Client: The target is a Sigma-70 family RNA polymerase sigma factor, from Bacteria, and the binder is a minibinder.
Target sequence: MGGRAGELAASGTPAAAGLLAELYEKHAAAVYGRCRYLLKDDAEAKDALQDVFVKVLRALSEFRAAASPTTWILRIATHHCLNLLRARRALWRDQLRMVQGGRRQETESPDRRELVRLLLALASEEAQEIAVLYFVDELTQAEIAQETGRSLPTVRKRLREFLVCAREALGIELEGGDL
Starting binder sequence: DAYERAERVMLELLDRVAETTPDLEEAVRKVKAVFAAFREFRGRNERSDDPALVAEFADAARRRIA

Predicted complex (target, then binder):
């Protein structure tokens, strides 16, 4: 017998009361994993996990817009971690410079998840979110449209914009770009 | 096993805040306070497996959300 997580968004208060702890208990490991993947630091990931669940609390009234509780929470976690990376601009710029300069040798495609993480520090928040949902969470474009409330053409446009930025940042793909 | 007991207390306190605090900003402030106490517990628990640490966490968190 599973929980009734998908029914809560319309209610507002009493039915929502136990949902925060339930969501934490079910999803904290996945949220931590996402934060650890994006931040590369255990202590920061544990702190981010807590901050994510503060944001979950603030967004419970908007929960019904989500296609699934897991995807909804991971979207919040992704947004939070990308904001942290953006605030630490010098750090991701060093990582981008290292990838671009230290790997002039044609590792023709770094691990897509690491590449997406690095390049999300460069793109707009909307494009960053869509790129993570597509490349890291491996959602289809239609699923992303459903989760974000955006049209399918908008999702495609943002992915194209992200790929252009990624090729410019890597240098190698700028020269061979076929977008 | 103290971590698991403290985590259980934390979850119970999150439920209590959600049930007793209708104002969103006040609930956010209280959840942050519970999380801060749990973070302090985590740091201390890494150095010691003292069962008193769970009770200290619980007391601190309860005071912060009172």
């Amino acid at each position: 017998m599973g929980g009734r997580a998908g029914e809560l968004a319309a209610s507002g208060t009493p039915a929502a009361a136990g949902l925060l702890a339930e969501l934490y208990e079910k999803h904290a490991a996945a949220v931590y994993g996402r934060c650890r993947y994006l931040l590369k630091d255990d202590a920061e990931a544990k702190d981010a996990l807590q901050d994510v669940f503060v944001k979950v609390l603030r967004a419970l009234s908007e929960f019904r817009a989500a296609a699934s509780p897991t995807t909804w929470i991971l979207r919040i976690a992704t947004h939070h971690c990308l904001n942290l990376l953006r605030a630490r601009r010098a750090l991701w710029r060093d990582q981008l410079r290292m990838v671009q300069g230290g790997r002039r040798q044609e590792t023709e495609s770094p691990d897509r998840r690491e590449l997406v993480r690095l390049l999300l520090a460069l793109a707009s928040e909307e494009a960053q979110e869509i790129a993570v949902l597509y490349f890291v969470d491996e959602l289809t474009q239609a699923e992303i449209a459903q989760e974000t409330g955006r049209s399918l053409p908008t999702v495609r446009k943002r992915l194209r914009e992200f790929l252009v930025c990624a090729r410019e940042a890597l240098g190698i793909e700028l020269e061979g770009g076929d977008l | 096993d103290a971590y698991e007991r403290a985590e259980r207390v934390m979850l119970e306190l999150l439920d209590r805040v959600a049930e007793t605090t209708p104002d969103l900003e006040e609930a956010v402030r209280k959840v942050k306070a519970v999380f801060a106490a749990f973070r302090e517990f985590r740091g201390r628990n890494e150095r010691s497996d003292d069962p008193a640490l769970v009770a200290e966490f619980a007391d601190a968190a309860r005071r912060r959300i009172a």

Consultant: Every structure here, and the direction of every change in binding, is a computational prediction that no measurement has confirmed.

Client: Is the mutant with Asp15→Met and Glu19→Arg on helix 1, plus Leu24→Asn on helix 2, worse at binding than the current lead, which is the starting design?

Consultant: Yes, it's predicted to be far worse, so the starting design stays in the lead. There, the binder's Leu24 packs against the target's Leu57, Asp15 only grazes the target's Gly18 and Ala21, and Glu19 has no steady contact. The mutant has no dependable modelled pose, so its new contacts can't be read. One likely cost is putting polar Asn where a greasy side chain met Leu57, but the three swaps can't be separated.

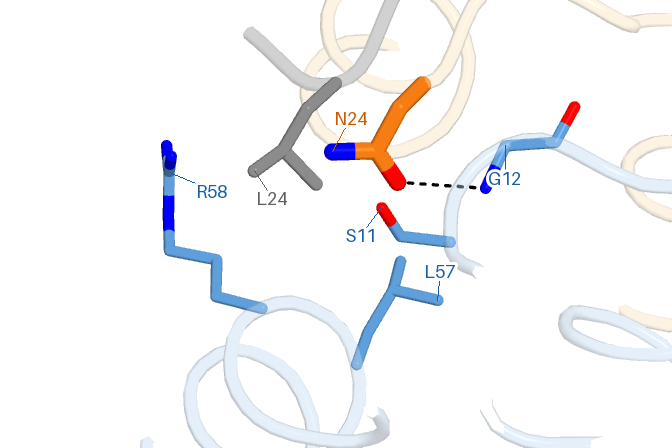
Leu24→Asn, with the old side chain in gray, the new one in orange, and the target's Ser11, Gly12, Leu57 and Arg58 in blue. Throughout, dashed lines are the polar contacts of just the one model drawn; a bond that most other predictions lack is treated as absent in the text.

Client: If Arg8→Trp and Met10→Phe on helix 1 and Leu24→Tyr on helix 2 were the only differences from the current lead, would binding remain the same?

Consultant: No, it would decrease, and by a large margin in the predictions; the starting design still leads. Phe10 packs on the target's Tyr24 just as Met10 did, and neither Arg8 nor Trp8 makes steady contact. At binder position 24, Leu packs on the target's Leu57, while the new Tyr lies against Ala16 instead. Elsewhere, the binder's Val28 loses its packing on Arg58 and Phe35 loses its backbone hydrogen bond to Gln50, though Val17 gains Ala17 and Phe35 gains Leu20. Perhaps the larger, partly polar Tyr can't take Leu's place beside Leu57, but no swap is isolated.

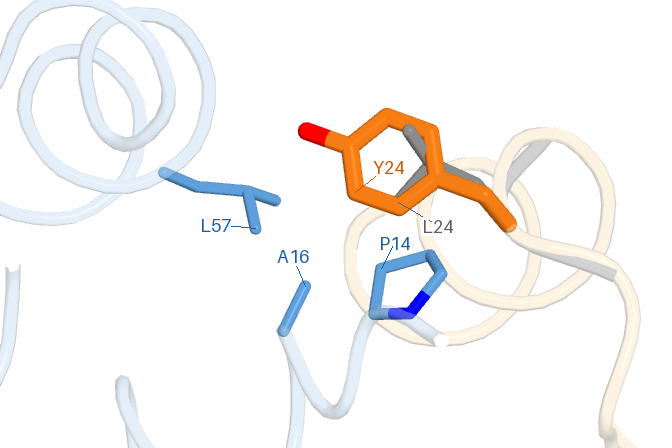
Leu24→Tyr, with the old binder laid onto the new pose and the target's Pro14, Ala16 and Leu57 drawn.

Client: Would Glu7→Arg and Leu11→Ile on helix 1, with Lys32→Met on helix 2, make the binder better?

Consultant: Probably, yes. The predicted gain is clear, and this mutant becomes the current lead. The contacts don't explain it well, though. Glu7 lightly touches the target's Tyr24, and Arg7 has no steady contact. Leu11 packs on Ala21, Tyr24 and Glu25, while Ile11 keeps only Tyr24. Lys32 packs on Val54 with its positive charge close to the target's Arg58; Met32 keeps the packing without the charge. The binder's Arg42 also gains a hydrogen bond to Gln50. Which swap helps is unresolved.

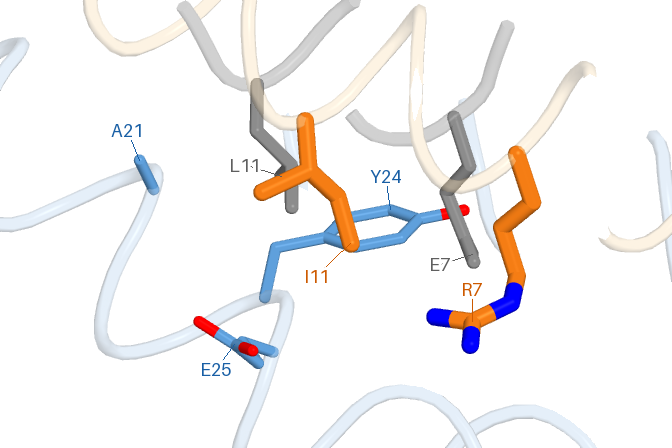
Leu11→Ile and Glu7→Arg, with the target's Ala21, Tyr24 and Glu25 drawn.

Client: How do Tyr3→Ala and Met10→Phe on helix 1, together with Met32→Glu on helix 2, alter the way the binder recognises the target?

Consultant: Recognition worsens, with a large predicted loss, so the current lead is unchanged. Tyr3 has a light touch on the target's Lys46 that Ala3 doesn't keep. Phe10 still packs on Tyr24, and Glu32 still packs on Val54, as the Met residues did. Acidic Glu32 might be expected to pair with the target's nearby Arg58, yet no such contact is modelled. The surviving contacts don't account for so big a drop, and it can't be pinned on one swap.

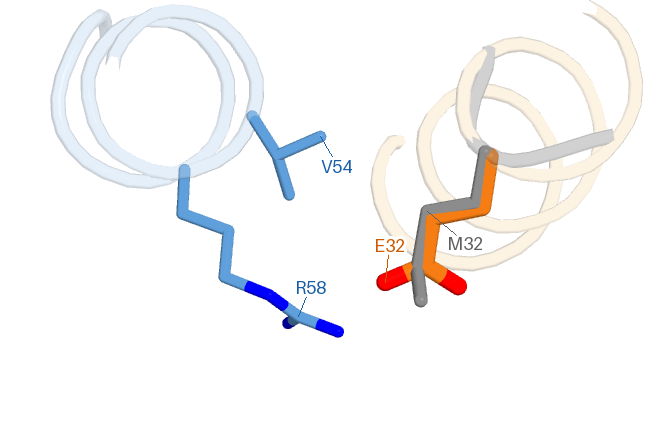
Met32→Glu, with the old binder laid onto the new pose and the target's Val54 and Arg58 drawn.

Client: Can the mutant carrying Tyr3→Gly, Ile11→Arg and Asp15→Ser, all on helix 1, out-bind the current lead?

Consultant: No, it's predicted to fall far short, and the lead stays put. In the lead, Ile11 packs on the target's Tyr24, Tyr3 lightly touches Lys46, and Asp15 brushes Gly18 and Ala21. The mutant's pose is too uncertain to show what replaces those contacts. A plausible cost is the charge Arg brings to a spot where greasy Ile met an aromatic ring, but the other two swaps may contribute.

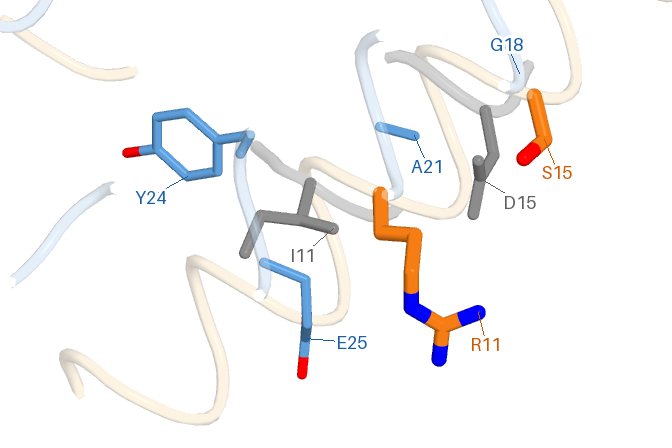
Ile11→Arg and Asp15→Ser, with the target's Gly18, Ala21, Tyr24 and Glu25 drawn.

Client: What happens to binding of the target when the binder carries Thr21→Ala and Asp23→Ser in the loop between the helices, and Met32→Lys on helix 2?

Consultant: Binding probably improves; the predicted gain is clear, and this mutant takes over as the current lead. Thr21 and Asp23 have no steady contact, whereas Ala21 lightly touches the target's Pro14 and Ser23 lightly touches Thr13. Lys32 packs on Val54 as Met32 did, but brings a positive charge back near Arg58. The new loop touches may help, though they're slight. Lys32→Met was part of one gain and its reversal is part of another, so neither residue is shown to be the better one.

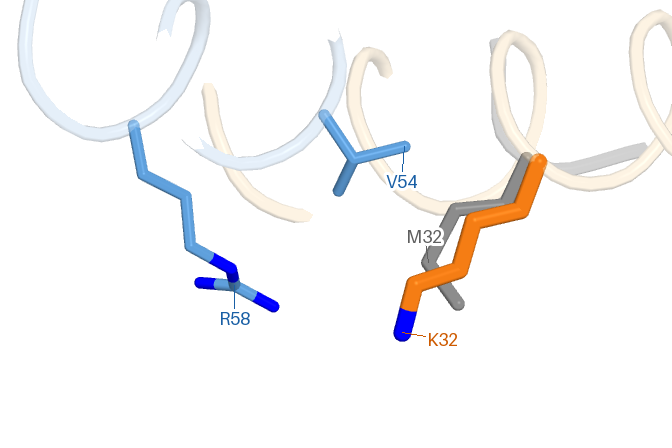
Met32→Lys, with the target's Val54 and Arg58 drawn.

Client: Is the mutant with Leu14→Phe and Ala18→Gly, both on helix 1, worse at binding than the current lead?

Consultant: No, they're predicted to be comparable, and the lead isn't replaced. Leu14 packs on the target's Ala21 and Tyr24; Phe14 keeps both and adds Leu20. Ala18 packs on the target's Ala17, while the smaller Gly18 makes only light contact with Thr13, Pro14 and Ala17. Perhaps the larger ring's gain offsets the loss at position 18, but it's also possible that neither swap matters much.

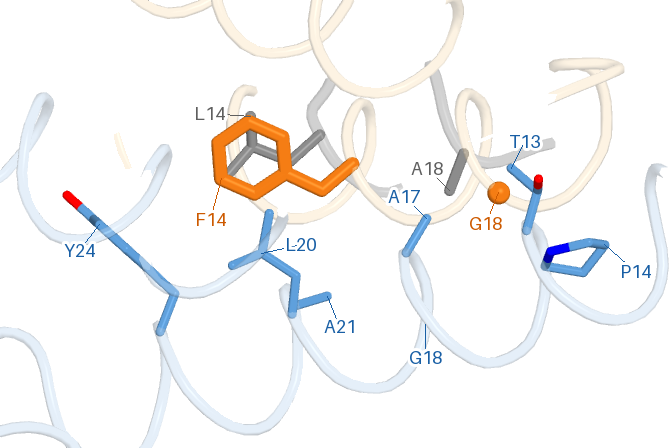
Leu14→Phe and Ala18→Gly, with the target's Thr13, Pro14, Ala17, Gly18, Leu20, Ala21 and Tyr24 drawn.

Client: If Met10→Phe on helix 1 and Lys32→Met on helix 2 were the only differences from the current lead, would binding remain the same?

Consultant: No, it would decrease sharply, according to the predictions, and the lead holds. Met10 packs on the target's Tyr24, and Lys32 packs on Val54 near the like-charged Arg58. The mutant has no trustworthy pose, so its contacts are unknown. Met32 was present in an earlier lead, which makes it a less obvious culprit. Met10→Phe has now been in three large losses, always with other swaps; the bulkier ring may simply suit this spot less well.

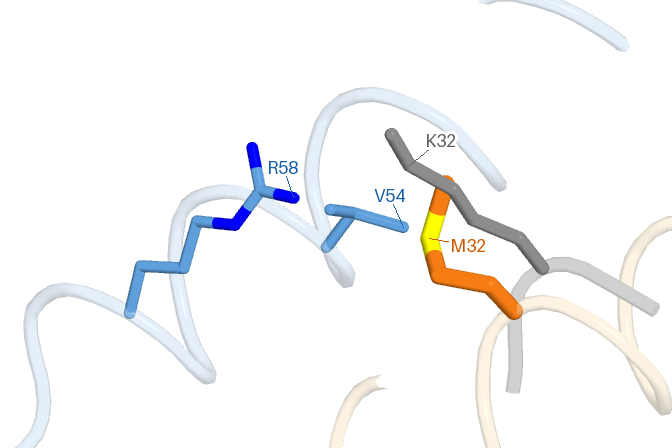
Lys32→Met, with the target's Val54 and Arg58 drawn.

Client: Would Val28→Leu, Phe35→Val and Arg42→Gln, all on helix 2, make the binder better?

Consultant: Probably not; it looks far worse, and the lead is kept. Val28 packs on the target's Leu57 and Arg58. Phe35 packs on Tyr24, Gln50, Phe53 and Val54, and its backbone hydrogen-bonds to Gln50. Arg42 packs on Lys46, forms a salt bridge with Asp47 and hydrogen-bonds to Gln50. What the mutant keeps can't be seen, because its pose isn't reliable. Neutral Gln can't form Arg42's salt bridge, which is one likely cost among three untangled swaps.

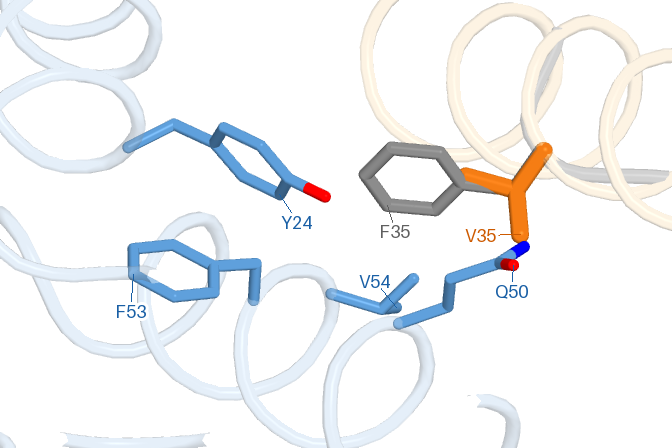
Phe35→Val, with the mutant laid onto the earlier design's pose and the target's Tyr24, Gln50, Phe53 and Val54 drawn.

Client: How do Arg7→Glu and Ala18→Gly, both on helix 1, alter the way the binder recognises the target?

Consultant: Recognition improves: the prediction is clearly better, and this mutant becomes the current lead. Arg7 only skims the target's Tyr24 and Ala28, while Glu7, the starting residue, packs on Tyr24 and hydrogen-bonds to it. Ala18 packs on Ala17; Gly18 lightly touches the target's Pro14, Ala17 and Gly18. Arg39 gains a hydrogen bond to Gln50 as Arg42 loses one. Glu7's new hydrogen bond is the likelier source of the gain, since Ala18→Gly brought no net benefit alongside Leu14→Phe, but that isn't proof.

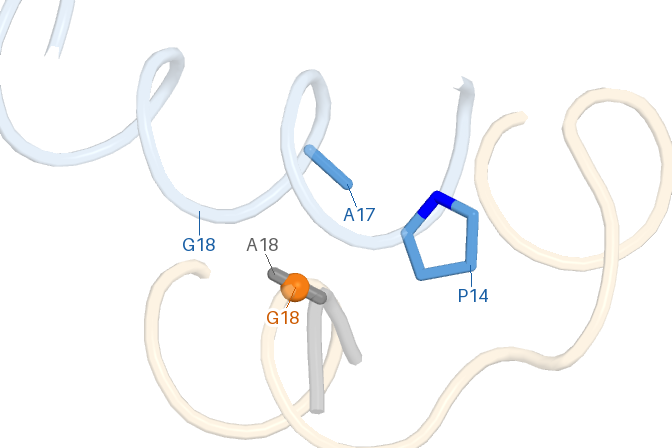
Ala18→Gly, with the target's Pro14, Ala17 and Gly18 drawn.

Client: Can the mutant carrying Ala21→Trp in the loop and Arg42→Tyr on helix 2 out-bind the current lead?

Consultant: No, it's predicted to fall far short, so the lead remains. Ala21 lightly touches the target's Pro14, but Trp21 finds no steady contact. Arg42 packs on Lys46 and forms a salt bridge with Asp47; Tyr42 keeps the packing and makes a hydrogen bond to Asp47. Elsewhere, the binder's Leu24 loses its packing on Thr13, and Arg39 loses a salt bridge with Asp51. Uncharged Tyr probably makes a weaker partner for acidic Asp47, though Trp21 may share the blame.

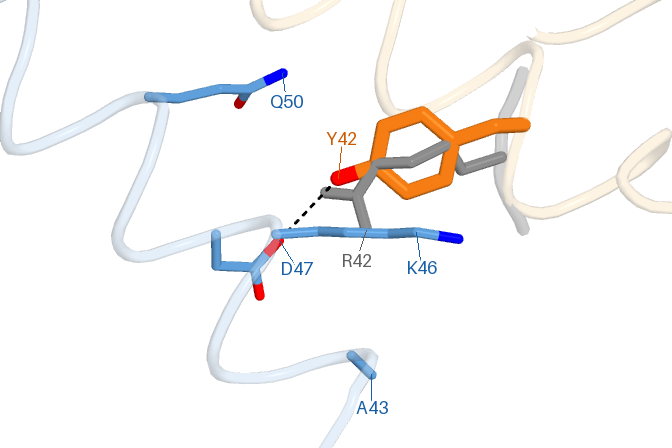
Arg42→Tyr, with the target's Ala43, Lys46, Asp47 and Gln50 drawn.

Client: What happens to binding of the target when the binder carries Leu24→Phe, Glu25→Gln and Phe35→Met, all on helix 2?

Consultant: Binding probably deteriorates, with a large predicted loss, and the lead is unchanged. Leu24 packs on the target's Thr13 and Leu57; Phe24 touches them, and Gly12, only lightly. Glu25 has a salt bridge with Arg58, and neutral Gln25 has no steady contact. Phe35 gives up its backbone hydrogen bond to Gln50, and Met35 just grazes Gln50, Phe53 and Val54. The whole pose shifts: Leu14 loses its packing on Tyr24, and Arg39 loses its packing on Asp47 and its hydrogen bond to Gln50. Losing the charge at position 25 is one likely cause, not the only candidate.

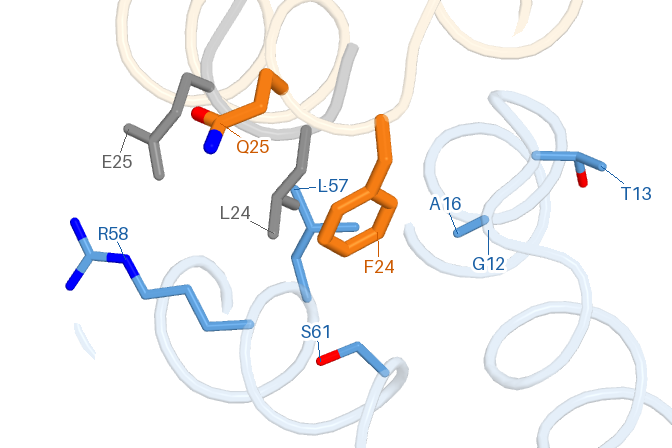
Leu24→Phe and Glu25→Gln, with the target's Gly12, Thr13, Ala16, Leu57, Arg58 and Ser61 drawn.

Client: Is the mutant with Glu25→Tyr, Phe35→Gln and Arg42→Gln, all on helix 2, worse at binding than the current lead?

Consultant: Yes, it's predicted to be far worse, and the lead stands. The lead pairs Glu25 with the target's Arg58 and Arg42 with Asp47, while Phe35 packs on Gln50, Phe53 and Val54. No dependable pose shows what the mutant does instead. Both replacements at the charged positions are neutral, so neither salt bridge can form, which probably hurts. The share owed to Phe35→Gln is unknown.

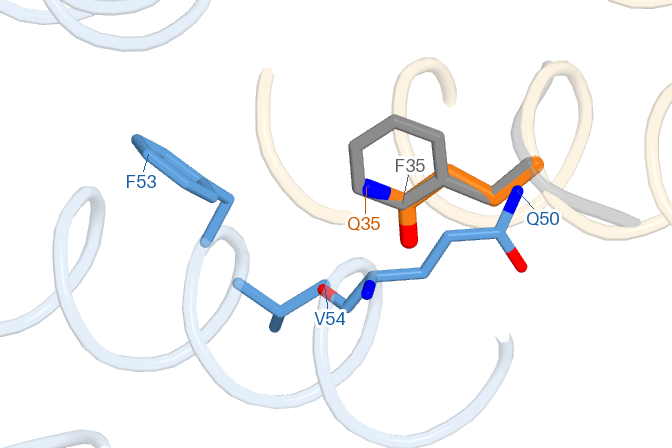
Phe35→Gln, with the mutant laid onto the earlier design's pose and the target's Gln50, Phe53 and Val54 drawn.

Client: If Met10→Val and Ile11→Arg, both on helix 1, were the only differences from the current lead, would binding remain the same?

Consultant: No, it would decrease; the predicted loss is plain but not among the largest, and the lead stays. Met10 packs on the target's Tyr24, and the shorter Val10 has no steady contact. Arg11 keeps Ile11's packing on Tyr24 and Glu25 and adds a salt bridge with Glu25. Arg42 gains a hydrogen bond to Gln50, but Arg39 loses its own, along with its salt bridge to Asp51. The missing contact at position 10 may outweigh the new charge pair.

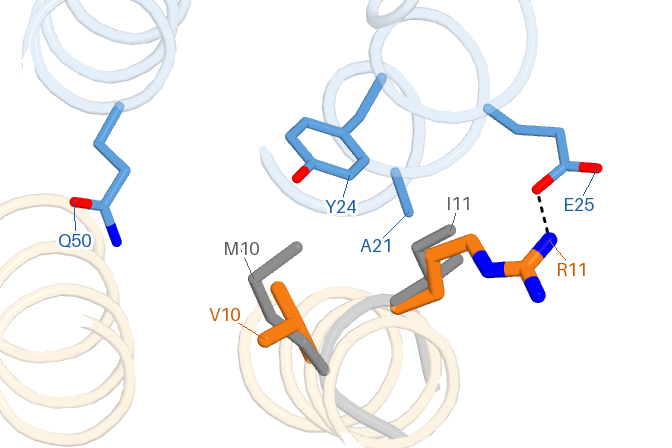
Ile11→Arg and Met10→Val, with the target's Ala21, Tyr24, Glu25 and Gln50 drawn.

Client: Would Leu14→Lys on helix 1, Ala21→Tyr in the loop and Phe38→Tyr on helix 2 make the binder better?

Consultant: Probably not; it looks far worse, and the lead is retained. Leu14 packs on the target's Ala21 and Tyr24, while Ala21 and Phe38 only lightly touch Pro14 and Gln50. The mutant's pose can't be trusted, so the new contacts are unknown. Charged Lys is a likely misfit where greasy Leu sat, but the other swaps aren't ruled out.

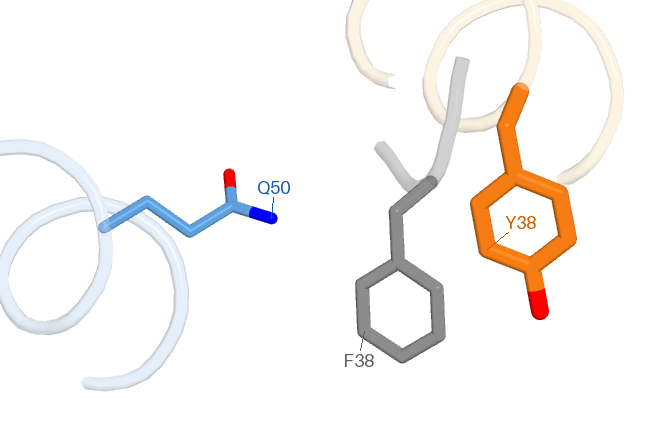
Phe38→Tyr, with the mutant laid onto the earlier design's pose and the target's Gln50 drawn.

Client: Which design ends up best overall?

Consultant: The one that gained Arg7→Glu and Ala18→Gly. Against the start it carries Leu11→Ile, Ala18→Gly, Thr21→Ala and Asp23→Ser, with positions 7 and 32 back to their original residues. It's predicted to bind far better than the starting design.
Final binder sequence: DAYERAERVMIELLDRVGETAPSLEEAVRKVKAVFAAFREFRGRNERSDDPALVAEFADAARRRIA

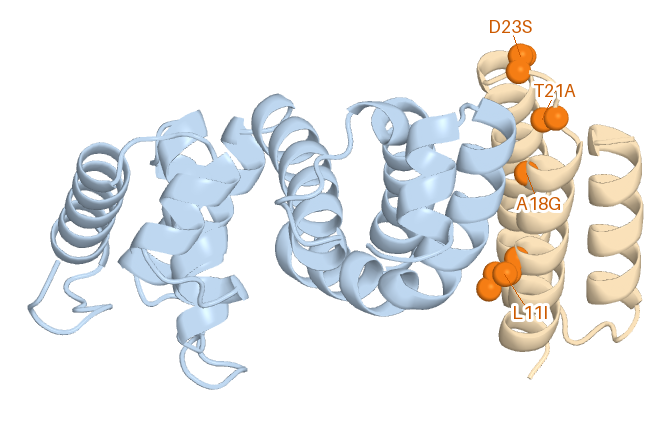
The whole final complex, with the target in pale blue, the binder in pale orange, and the side chains that differ from the start as orange spheres.

Client: So what does this target want from a binder?

Consultant: The predictions favor a greasy helix 1 face around the target's Tyr24: Met at 10, Ile at 11, and Leu at 14, where Phe also seems tolerated. Glu7 adds a hydrogen bond to Tyr24. On helix 2, they favor Leu24 against Leu57 and Phe35 against Gln50, Phe53 and Val54; every replacement tried at either position came with a large loss, though always in company. Val28 and Val31 also pack on Leu57, but Val31 was never varied.

Charge matters at the edges. Keep an acid at 25 for Arg58 and Arg at 42 for Asp47. Arg39, also never varied, pairs with Asp47 and Asp51. Small residues look suitable at 18 and 21, and position 32 accepts Lys or Met.

Avoid Phe or Val at 10, Arg at 11, Lys at 14, bulky aromatics at 21, and neutral residues at 25 or 42. These are leanings rather than rules, because no swap was ever tested alone.